# Designing a nanobody against a Bordetella SnoaL-like protein

The target is a SnoaL-like domain-containing protein from Bordetella.

Target sequence: MQADTITLCTNQWLRMYRCLDMRDYDGLLATLGEEVVWLRQGQRLQGRAAVRQALAQRSPTMRIHHLLTNVMAQDGDDRRCRLAAYMLVVRHEPGRELAGPAPLAGIESVRSTYADFAWQDGQWRIMGLHSDDISFQA

Starting nanobody, numbered sequentially like the target: EVKLVESGGGLVQPGGSLRLSCAASGSLSDFFLIGWYRQTPGKQRDLVADILLSGGALYGDSVKGRFTISRDNTKNTVYLQMNSLKPEDTAVYYCYGLTLEGKKYWGQGTQVTVSS

In silico complex, binder last:
Amino acid sequence: MQADTITLCTNQWLRMYRCLDMRDYDGLLATLGEEVVWLRQGQRLQGRAAVRQALAQRSPTMRIHHLLTNVMAQDGDDRRCRLAAYMLVVRHEPGRELAGPAPLAGIESVRSTYADFAWQDGQWRIMGLHSDDISFQA
Amino acid sequence: EVKLVESGGGLVQPGGSLRLSCAASGSLSDFFLIGWYRQTPGKQRDLVADILLSGGALYGDSVKGRFTISRDNTKNTVYLQMNSLKPEDTAVYYCYGLTLEGKKYWGQGTQVTVSS
């Protein structure tokens, strides 16, 4: 697997989580293939419509950052790529709009997370997402 | 051309076990998701279990703890191990796959009947 494939897929994965954290759901959906499958919070979300519907339930006041680290290629070729990472979550839910920084209570959770990518229409798109059970929890 | 072919269905007594197989005619790695649905007459197909290329699996609520999905890439086959079978598990079981190009494939189905 070529090094530029790993770099491009990693960037798409980081873009997806940045969009999630910023509640840019149109930007998030643009990183996904139409037939994406996301195993999220015990649910199977299949297709962009199912993802959009699930994300509409997220708190509008939550401050959250998903930090991907230790990204490693597991498998791939010129048409597919499989990456693993640790995901750290920092989160605060005030139940209201904050004007400034949220309190930092540390890392809420750490878990292994995985993404499957396919080359589609001139770009790498996320086709599969899932995570292991939480390894560390505050 | 990619085809999915189910096998391993049959008649079994309540409490018994069966193992279903789904063989892919091409490469199993052409699919990023493969799994099993089941259907009783007059009803929609229900998810039984599926598995991502990366190994993540999901089970329908009625089969959790009793069924296990697994894959064997050397045989281009996905297995559904069904234990503690109940009459409610009687259905046609369909293999389902989703390719990297986003194409959907269904097998022809295999009958599982749980009855004395």
């Amino acid at each position: 697997m070529q090094a530029d494939t790993i770099t491009l897929c990693t960037n798409q994965w980081l873009r997806m989580y940045r969009c999630l954290d910023m509640r840019d759901y149109d930007g998030l959906l643009a990183t996904l293939g139409e037939e994406v499958v996301w195993l999220r919070q015990g649910q199977r979300l299949q297709g962009r419509a199912a993802v959009r519907q699930a994300l509409a339930q997220r708190s509008p006041t939550m401050r959250i950052h998903h930090l991907l680290t230790n990204v490693m290629a597991q498998d791939g070729d010129d048409r597919r790529c499989r990456l693993a990472a640790y995901m750290l979550v920092v989160r605060h839910e005030p139940g209201r709009e904050l004007a400034g920084p949220a309190p930092l209570a540390g890392i809420e959770s750490v878990r292994s997370t995985y993404a499957d990518f396919a080359w589609q229409d001139g770009q790498w798109r996320i086709m599969g997402l899932h995570s292991d059970d939480i390894s560390f929890q505050a | 051309e990619v085809k999915l072919v189910e096998s391993g269905g049959g008649l079994v007594q309540p409490g018994g076990s069966l193992r279903l197989s789904c063989a892919a005619s091409g490469s199993l790695s052409d699919f990023f998701l493969i799994g099993w649905y089941r259907q009783t007459p007059g009803k929609q197909r229900d998810l039984v279990a599926d598995i991502l290329l990366s190994g993540g699996a999901l089970y329908g609520d009625s089969v959790k703890g009793r069924f296990t999905i697994s894959r064997d890439n050397t045989k281009n086959t996905v297995y559904l191990q069904m234990n503690s079978l109940k009459p409610e598990d009687t259905a046609v079981y369909y293999c389902y796959g989703l390719t990297l190009e986003g194409k959907k494939y269904w097998g022809q189905g295999t009958q599982v009947t749980v009855s004395s």

All structures and binding effects here are computed predictions, not experimental findings.

1. For Asp50Tyr, Gly56Asn and Leu98His, the model expects binding to fall sharply. In the parent, the starting nanobody, Asp50 in CDR2 forms a salt bridge with the target's Arg44, and Gly56's backbone hydrogen-bonds to the target's His130. Tyrosine cannot supply that negative charge, but with no reliable pose, the cause stays uncertain.

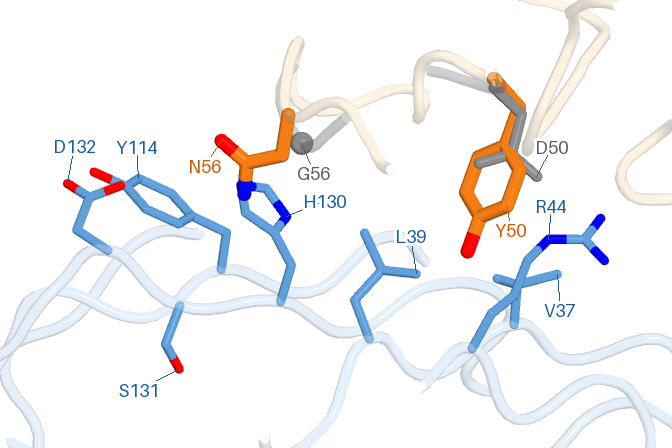
Asp50Tyr and Gly56Asn overlaid on the parent's pose near the target's Arg44 and His130, with old side chains gray, new ones orange and target residues blue. These views use one predicted model apiece and draw its polar contacts as dashes; the text counts only contacts that most of the models share.

2. The binder bearing Phe32Tyr, Leu58Phe and Gly102Ser far outperforms the parent in prediction and replaces it. Tyr32 in CDR1 stays against the target's Met127 and gains a hydrogen bond to its Glu35 backbone. Phe58 in CDR2 sets a ring where leucine lay, against the target's Leu39, Gln43 and Arg44. Ser102 in CDR3 adds a hydrogen bond to the target's Gln120. This design alone cannot divide the credit.

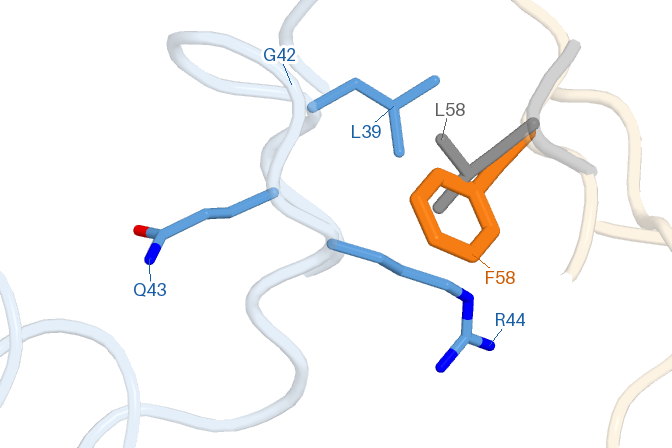
Leu58Phe beside the target's Leu39, Gln43 and Arg44.

3. Carrying Ser54Tyr, the binder is probably weaker than the parent. The small CDR2 serine hydrogen-bonds to the target's Asp116 and His130, whereas tyrosine only rests against them. Backbone hydrogen bonds from the binder's Leu53 and Gly56 also vanish, suggesting that the ring displaces the loop.

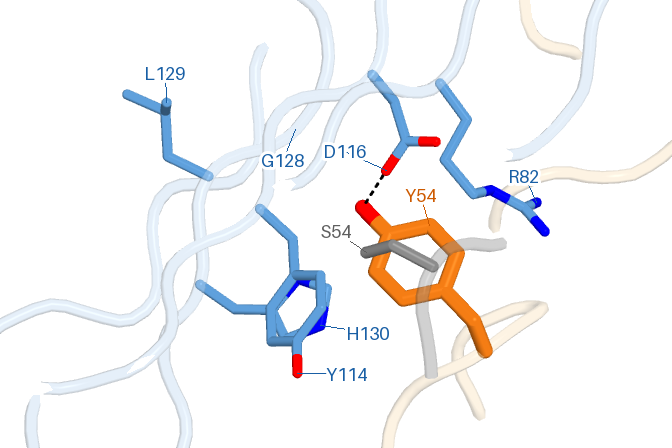
Ser54Tyr among the target's Arg82, Asp116 and His130.

4. Introduced together, Asp30Tyr, Tyr32Asn and Asp50Arg are a major predicted setback. No dependable pose emerges. Arg50 would face the target's Arg44 with a like charge, and Asn32 removes the ring that lies on the target's Met127, so either could contribute.

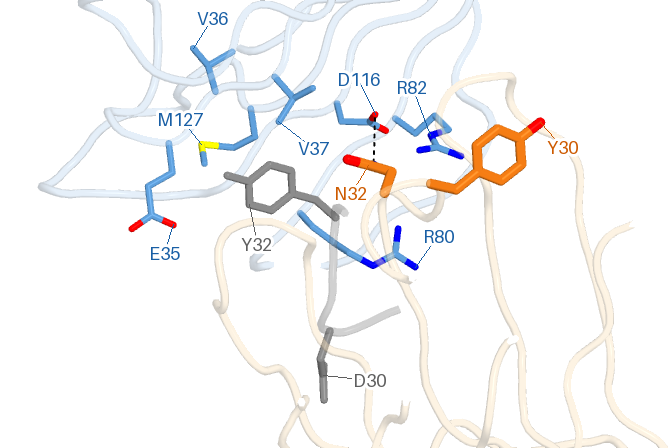
Tyr32Asn and Asp30Tyr near the target's Glu35, Arg80 and Met127.

5. For Ser29Asp, Gly56Ser and Leu98Ser, the model expects binding to drop steeply, and it cannot place the binder with confidence. Ser29 and Leu98 only graze the target in the parent. Gly56 bonds to the target's His130 and may need glycine's backbone freedom to do so, though that substitution is not isolated here.

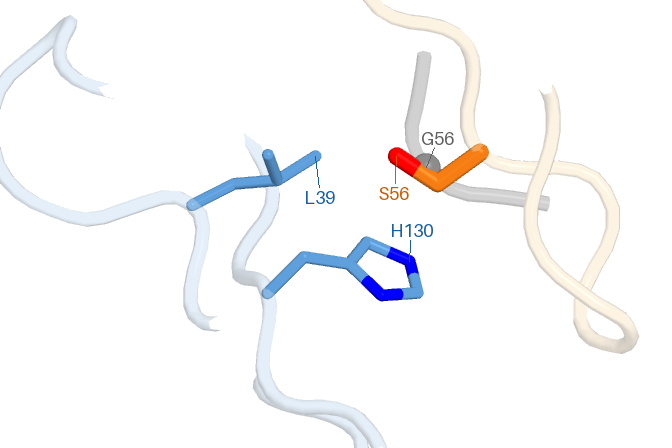
Gly56Ser beside the target's Leu39 and His130.

6. The binder bearing Tyr32Phe performs like the parent in prediction, and the parent stays. The hydrogen bond to the target's Glu35 goes, but the ring sits against its Val37 and Met127. The hydroxyl looks dispensable, so the gain in design 2 probably owes more to Phe58, Ser102 or both.

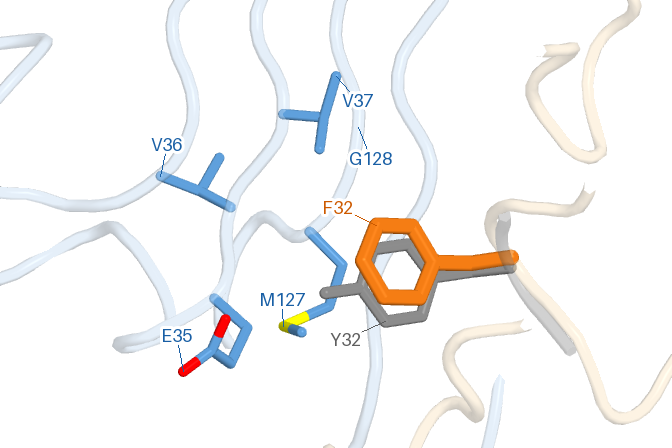
Tyr32Phe near the target's Glu35, Val37 and Met127.

7. Carrying Tyr32Leu, Leu98Ile and Leu100Arg, the binder is probably much weaker than the parent. In CDR3, Arg100 gains a salt bridge with the target's Asp116 but brings positive charge close to its Arg80, which leucine touched without repulsion. Leu32 keeps only the contact with the target's Met127, and the binder's Ser102 loses its hydrogen bond. A new salt bridge does not guarantee a net gain.

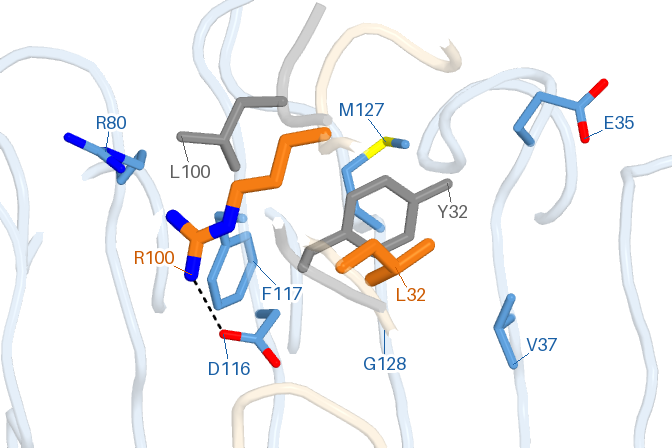
Leu100Arg and Tyr32Leu near the target's Arg80, Asp116 and Met127.

8. Introduced into CDR1, Ser29His, Tyr32Asp and Leu33Asn are a large predicted loss for binding. His29 reaches the target's Arg80, but Asp32 puts negative charge near its Asp116, and Asn33 gives up leucine's close fit against its Val37. Polar groups seem poorly suited to the greasy patch formed by the target's Val37 and Met127.

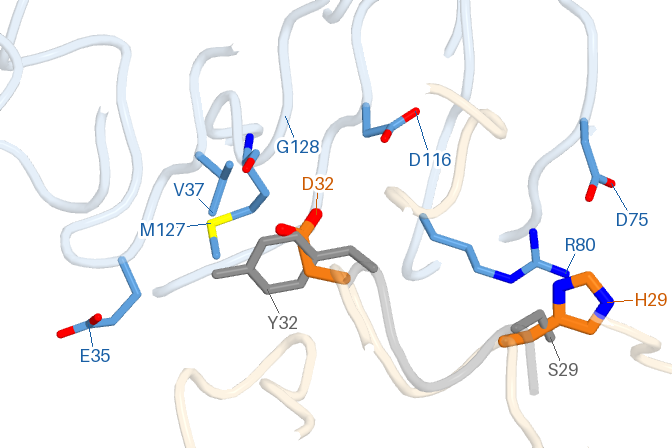
Tyr32Asp and Ser29His near the target's Arg80, Asp116 and Met127.

9. For Ser29Ile, Leu33Ile and Asp50Val, the model expects binding to fall a long way. Valine cannot form the salt bridge with the target's Arg44, and isoleucine's early branch may fit its Val37 less well. Without a trustworthy pose, both remain guesses.

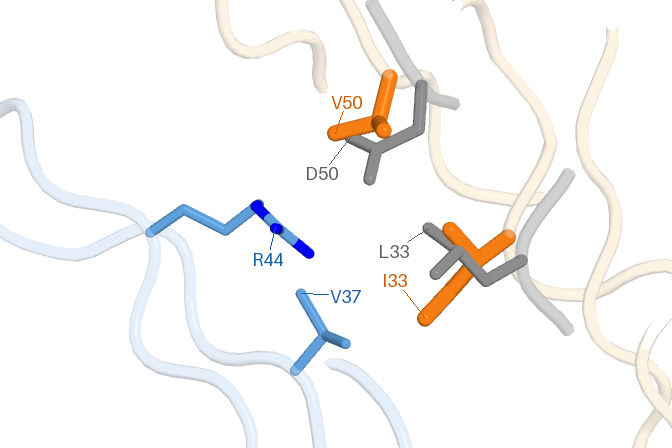
Leu33Ile and Asp50Val beside the target's Val37 and Arg44.

10. The binder bearing Leu52Lys, Tyr96Asp and Leu100Ala badly underperforms the parent in prediction, with no settled pose. Leu52 in CDR2 normally covers the target's Val37, Leu39, Gly128 and His130, where a lysine could bury an unpaired charge. Alanine at 100 also removes most of the side chain that meets the target's Arg80 and Ala118.

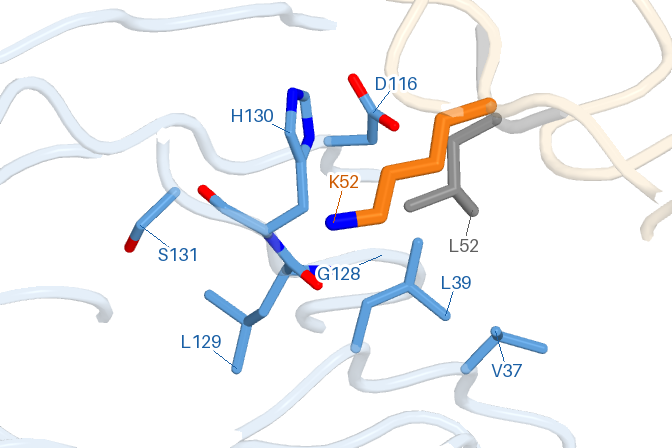
Leu52Lys overlaid on the parent's pose near the target's Val37, Leu39 and His130.

11. Carrying Ala57Leu, the binder is probably stronger than the parent, and it becomes the new parent. Local contacts do not explain this, since both CDR2 side chains merely brush the target's Leu39. The gains appear in CDR3, where Leu100 meets the target's Arg79 and Ser102 its Glu35, so the effect may be indirect.

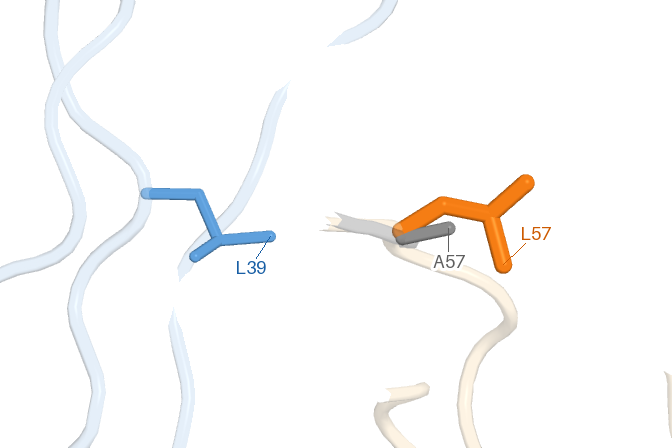
Ala57Leu beside the target's Leu39.

12. Introduced alone, Gly56Glu is a major predicted setback. Glutamate leans on the target's His130 but loses glycine's backbone hydrogen bond to it. The binder's Tyr32 also changes partners, and its Leu33 slips off the target's Val37. A side chain here seems to unsettle the wider interface, consistent with designs 1 and 5.

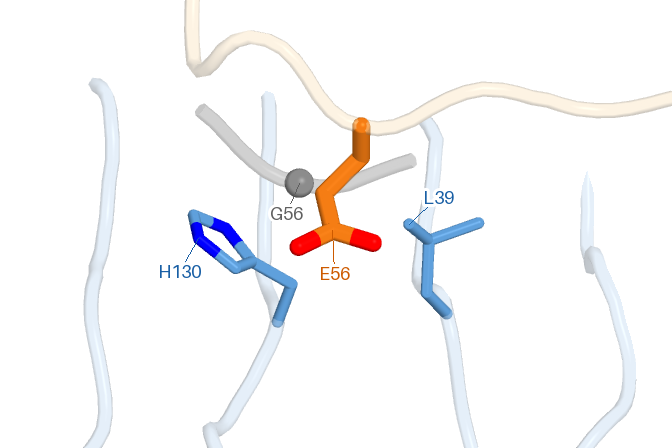
Gly56Glu next to the target's Leu39 and His130.

13. For Ser29His, Leu52Phe and Gly55Thr, the model expects binding to fall sharply. His29 gains a backbone hydrogen bond to the target's Arg80. However, Phe52 loses leucine's contact with the target's Gly128, Thr55 makes no lasting contact, and the binder's Ser54 no longer bonds to the target's His130. Extra bulk in CDR2 is a plausible cause.

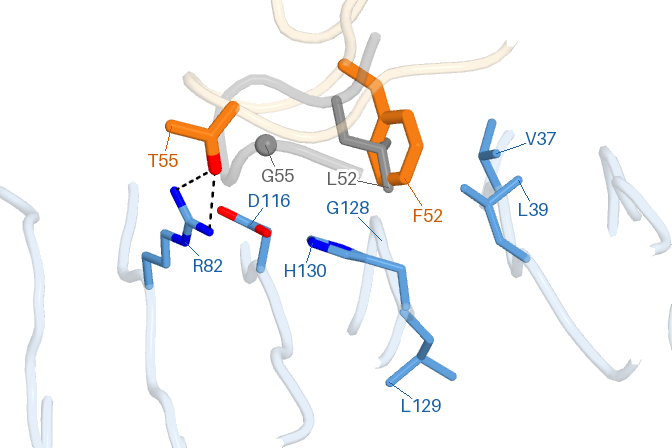
Leu52Phe and Gly55Thr near the target's Val37, Gly128 and His130.

14. The binder bearing Leu33Ile, Ser54Tyr and Phe58Gly falls far short of the parent in prediction. Tyr54 finds hydrogen bonds to the target's Arg80 and Arg82 but abandons serine's pair. Ile33 scarcely reaches the target's Val37, and Gly58 strips away the ring covering its Leu39, Gln43 and Arg44. Those losses appear to outweigh the new bonds.

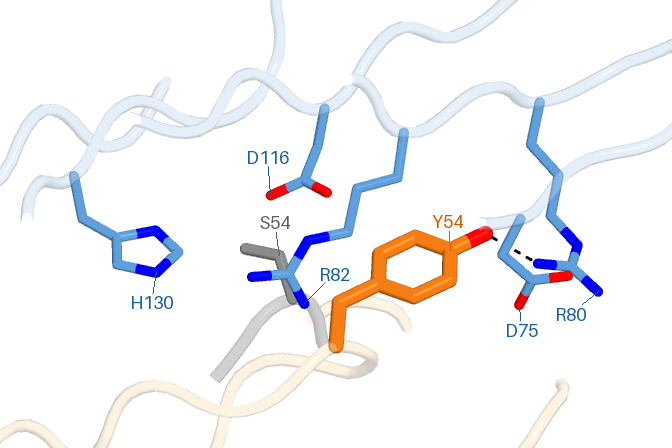
Ser54Tyr among the target's Asp75, Arg80, Arg82 and Asp116.

15. Carrying Ser54Tyr alone, now alongside Leu57, the binder is probably much weaker than the parent. The ring lies against the target's Asp75, Arg82 and Asp116, and a backbone hydrogen bond to Arg82 forms. Serine's bonds to the target's Asp116 and His130 are again missing, which suggests they matter more than added surface.

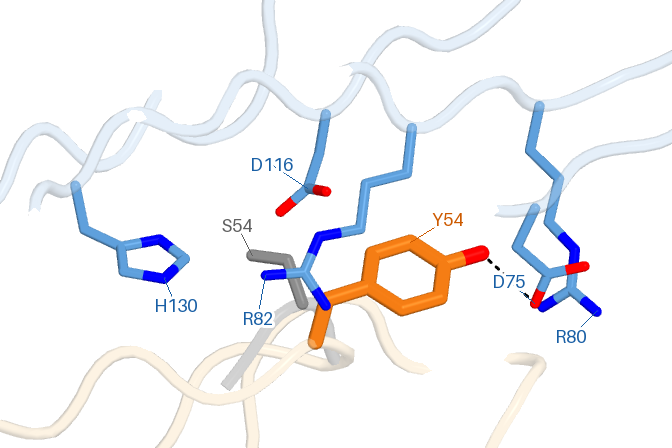
Ser54Tyr near the target's Asp75, Arg82, Asp116 and His130.

16. Introduced into CDR3, Ser102Asn is a predicted setback. Asparagine keeps the hydrogen bond to the target's Gln120 but loses contact with its Glu35, and the binder's Asp30 loses a salt bridge with the target's Arg79. The larger amide may hold its bond at the cost of shifting the binder.

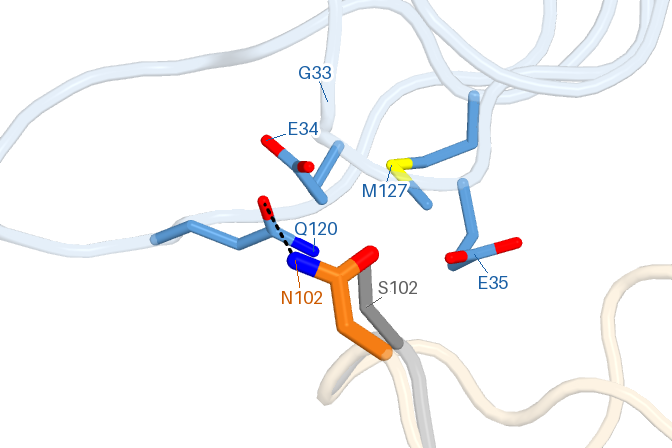
Ser102Asn near the target's Glu35 and Gln120.

17. For Asp50Gln, Gly55Gln and Thr99Ser, the model expects binding to drop steeply. Gln50 still reaches the target's Arg44, but a neutral hydrogen bond replaces the salt bridge. Gln55 and Ser99 contribute little contact, and the binder's Leu52 leaves the target's His130. Every design lacking Asp50 has fared poorly, though always with other substitutions present.

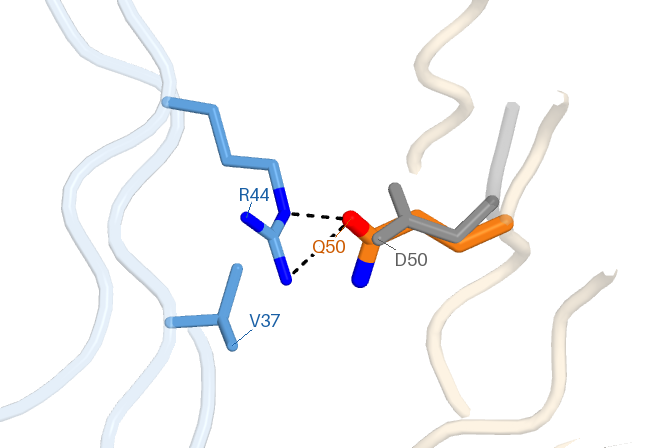
Asp50Gln beside the target's Val37 and Arg44.

18. The binder bearing Ser29Val, Phe58Trp and Ser102Asp underperforms the parent in prediction. The contacts offer no clear reason: Val29 meets the target's Arg80, Trp58 extends to its Gly42, and Asp102 hydrogen-bonds to its Gln120 and Glu35 backbone. One possible cost is placing an acid beside the target's Glu34 and Glu35.

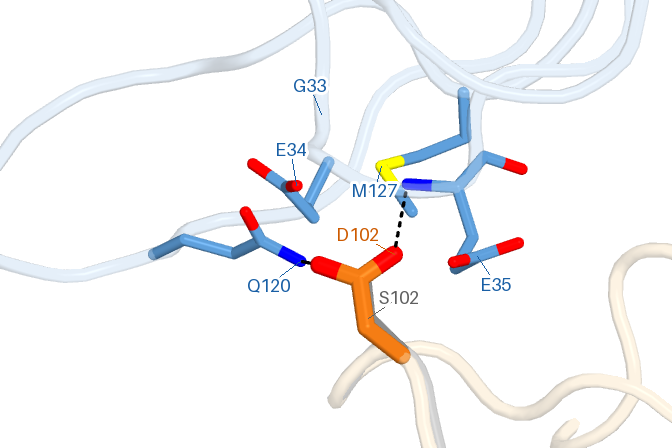
Ser102Asp near the target's Glu34, Glu35 and Gln120.

The best design overall is design 11, which carries Phe32Tyr, Ala57Leu, Leu58Phe and Gly102Ser. It has a confidently modelled interface and is predicted to bind far better than the starting nanobody.

Final sequence: EVKLVESGGGLVQPGGSLRLSCAASGSLSDFYLIGWYRQTPGKQRDLVADILLSGGLFYGDSVKGRFTISRDNTKNTVYLQMNSLKPEDTAVYYCYGLTLESKKYWGQGTQVTVSS

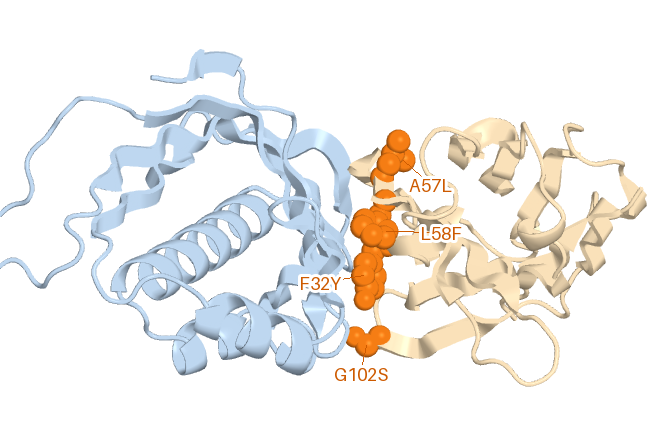
The final complex, with the target pale blue, the binder pale orange and side chains that differ from the start as orange spheres.

The predictions favor a binder that covers the target's Val37, Leu39 and Met127 with well-fitted hydrophobic side chains: tyrosine or phenylalanine at 32, leucine at 33 and 52, and phenylalanine at 58. Leucine at 57 also helps, apparently indirectly. Around that patch, they favor Asp50 opposite the target's Arg44, and a compact CDR2 in which Ser54 bonds to the target's Asp116 and His130 and Gly56 bonds to the same histidine.

In CDR3, the preferred arrangement has uncharged Leu100 against the target's Arg80 and Ala118, and small, polar Ser102 at its Gln120. The binder's Asp30 and Glu101 pair with the target's Arg79, and its Lys104 with the target's Glu35, although these salt bridges are not tested individually.

The clearest things to avoid, each tested alone, are tyrosine at 54, glutamate at 56 and asparagine at 102. Combined substitutions also argue, less firmly, against removing the acid at 50, putting polar groups on the hydrophobic patch, and placing like charges near the target's Arg44, Arg80 or Asp116.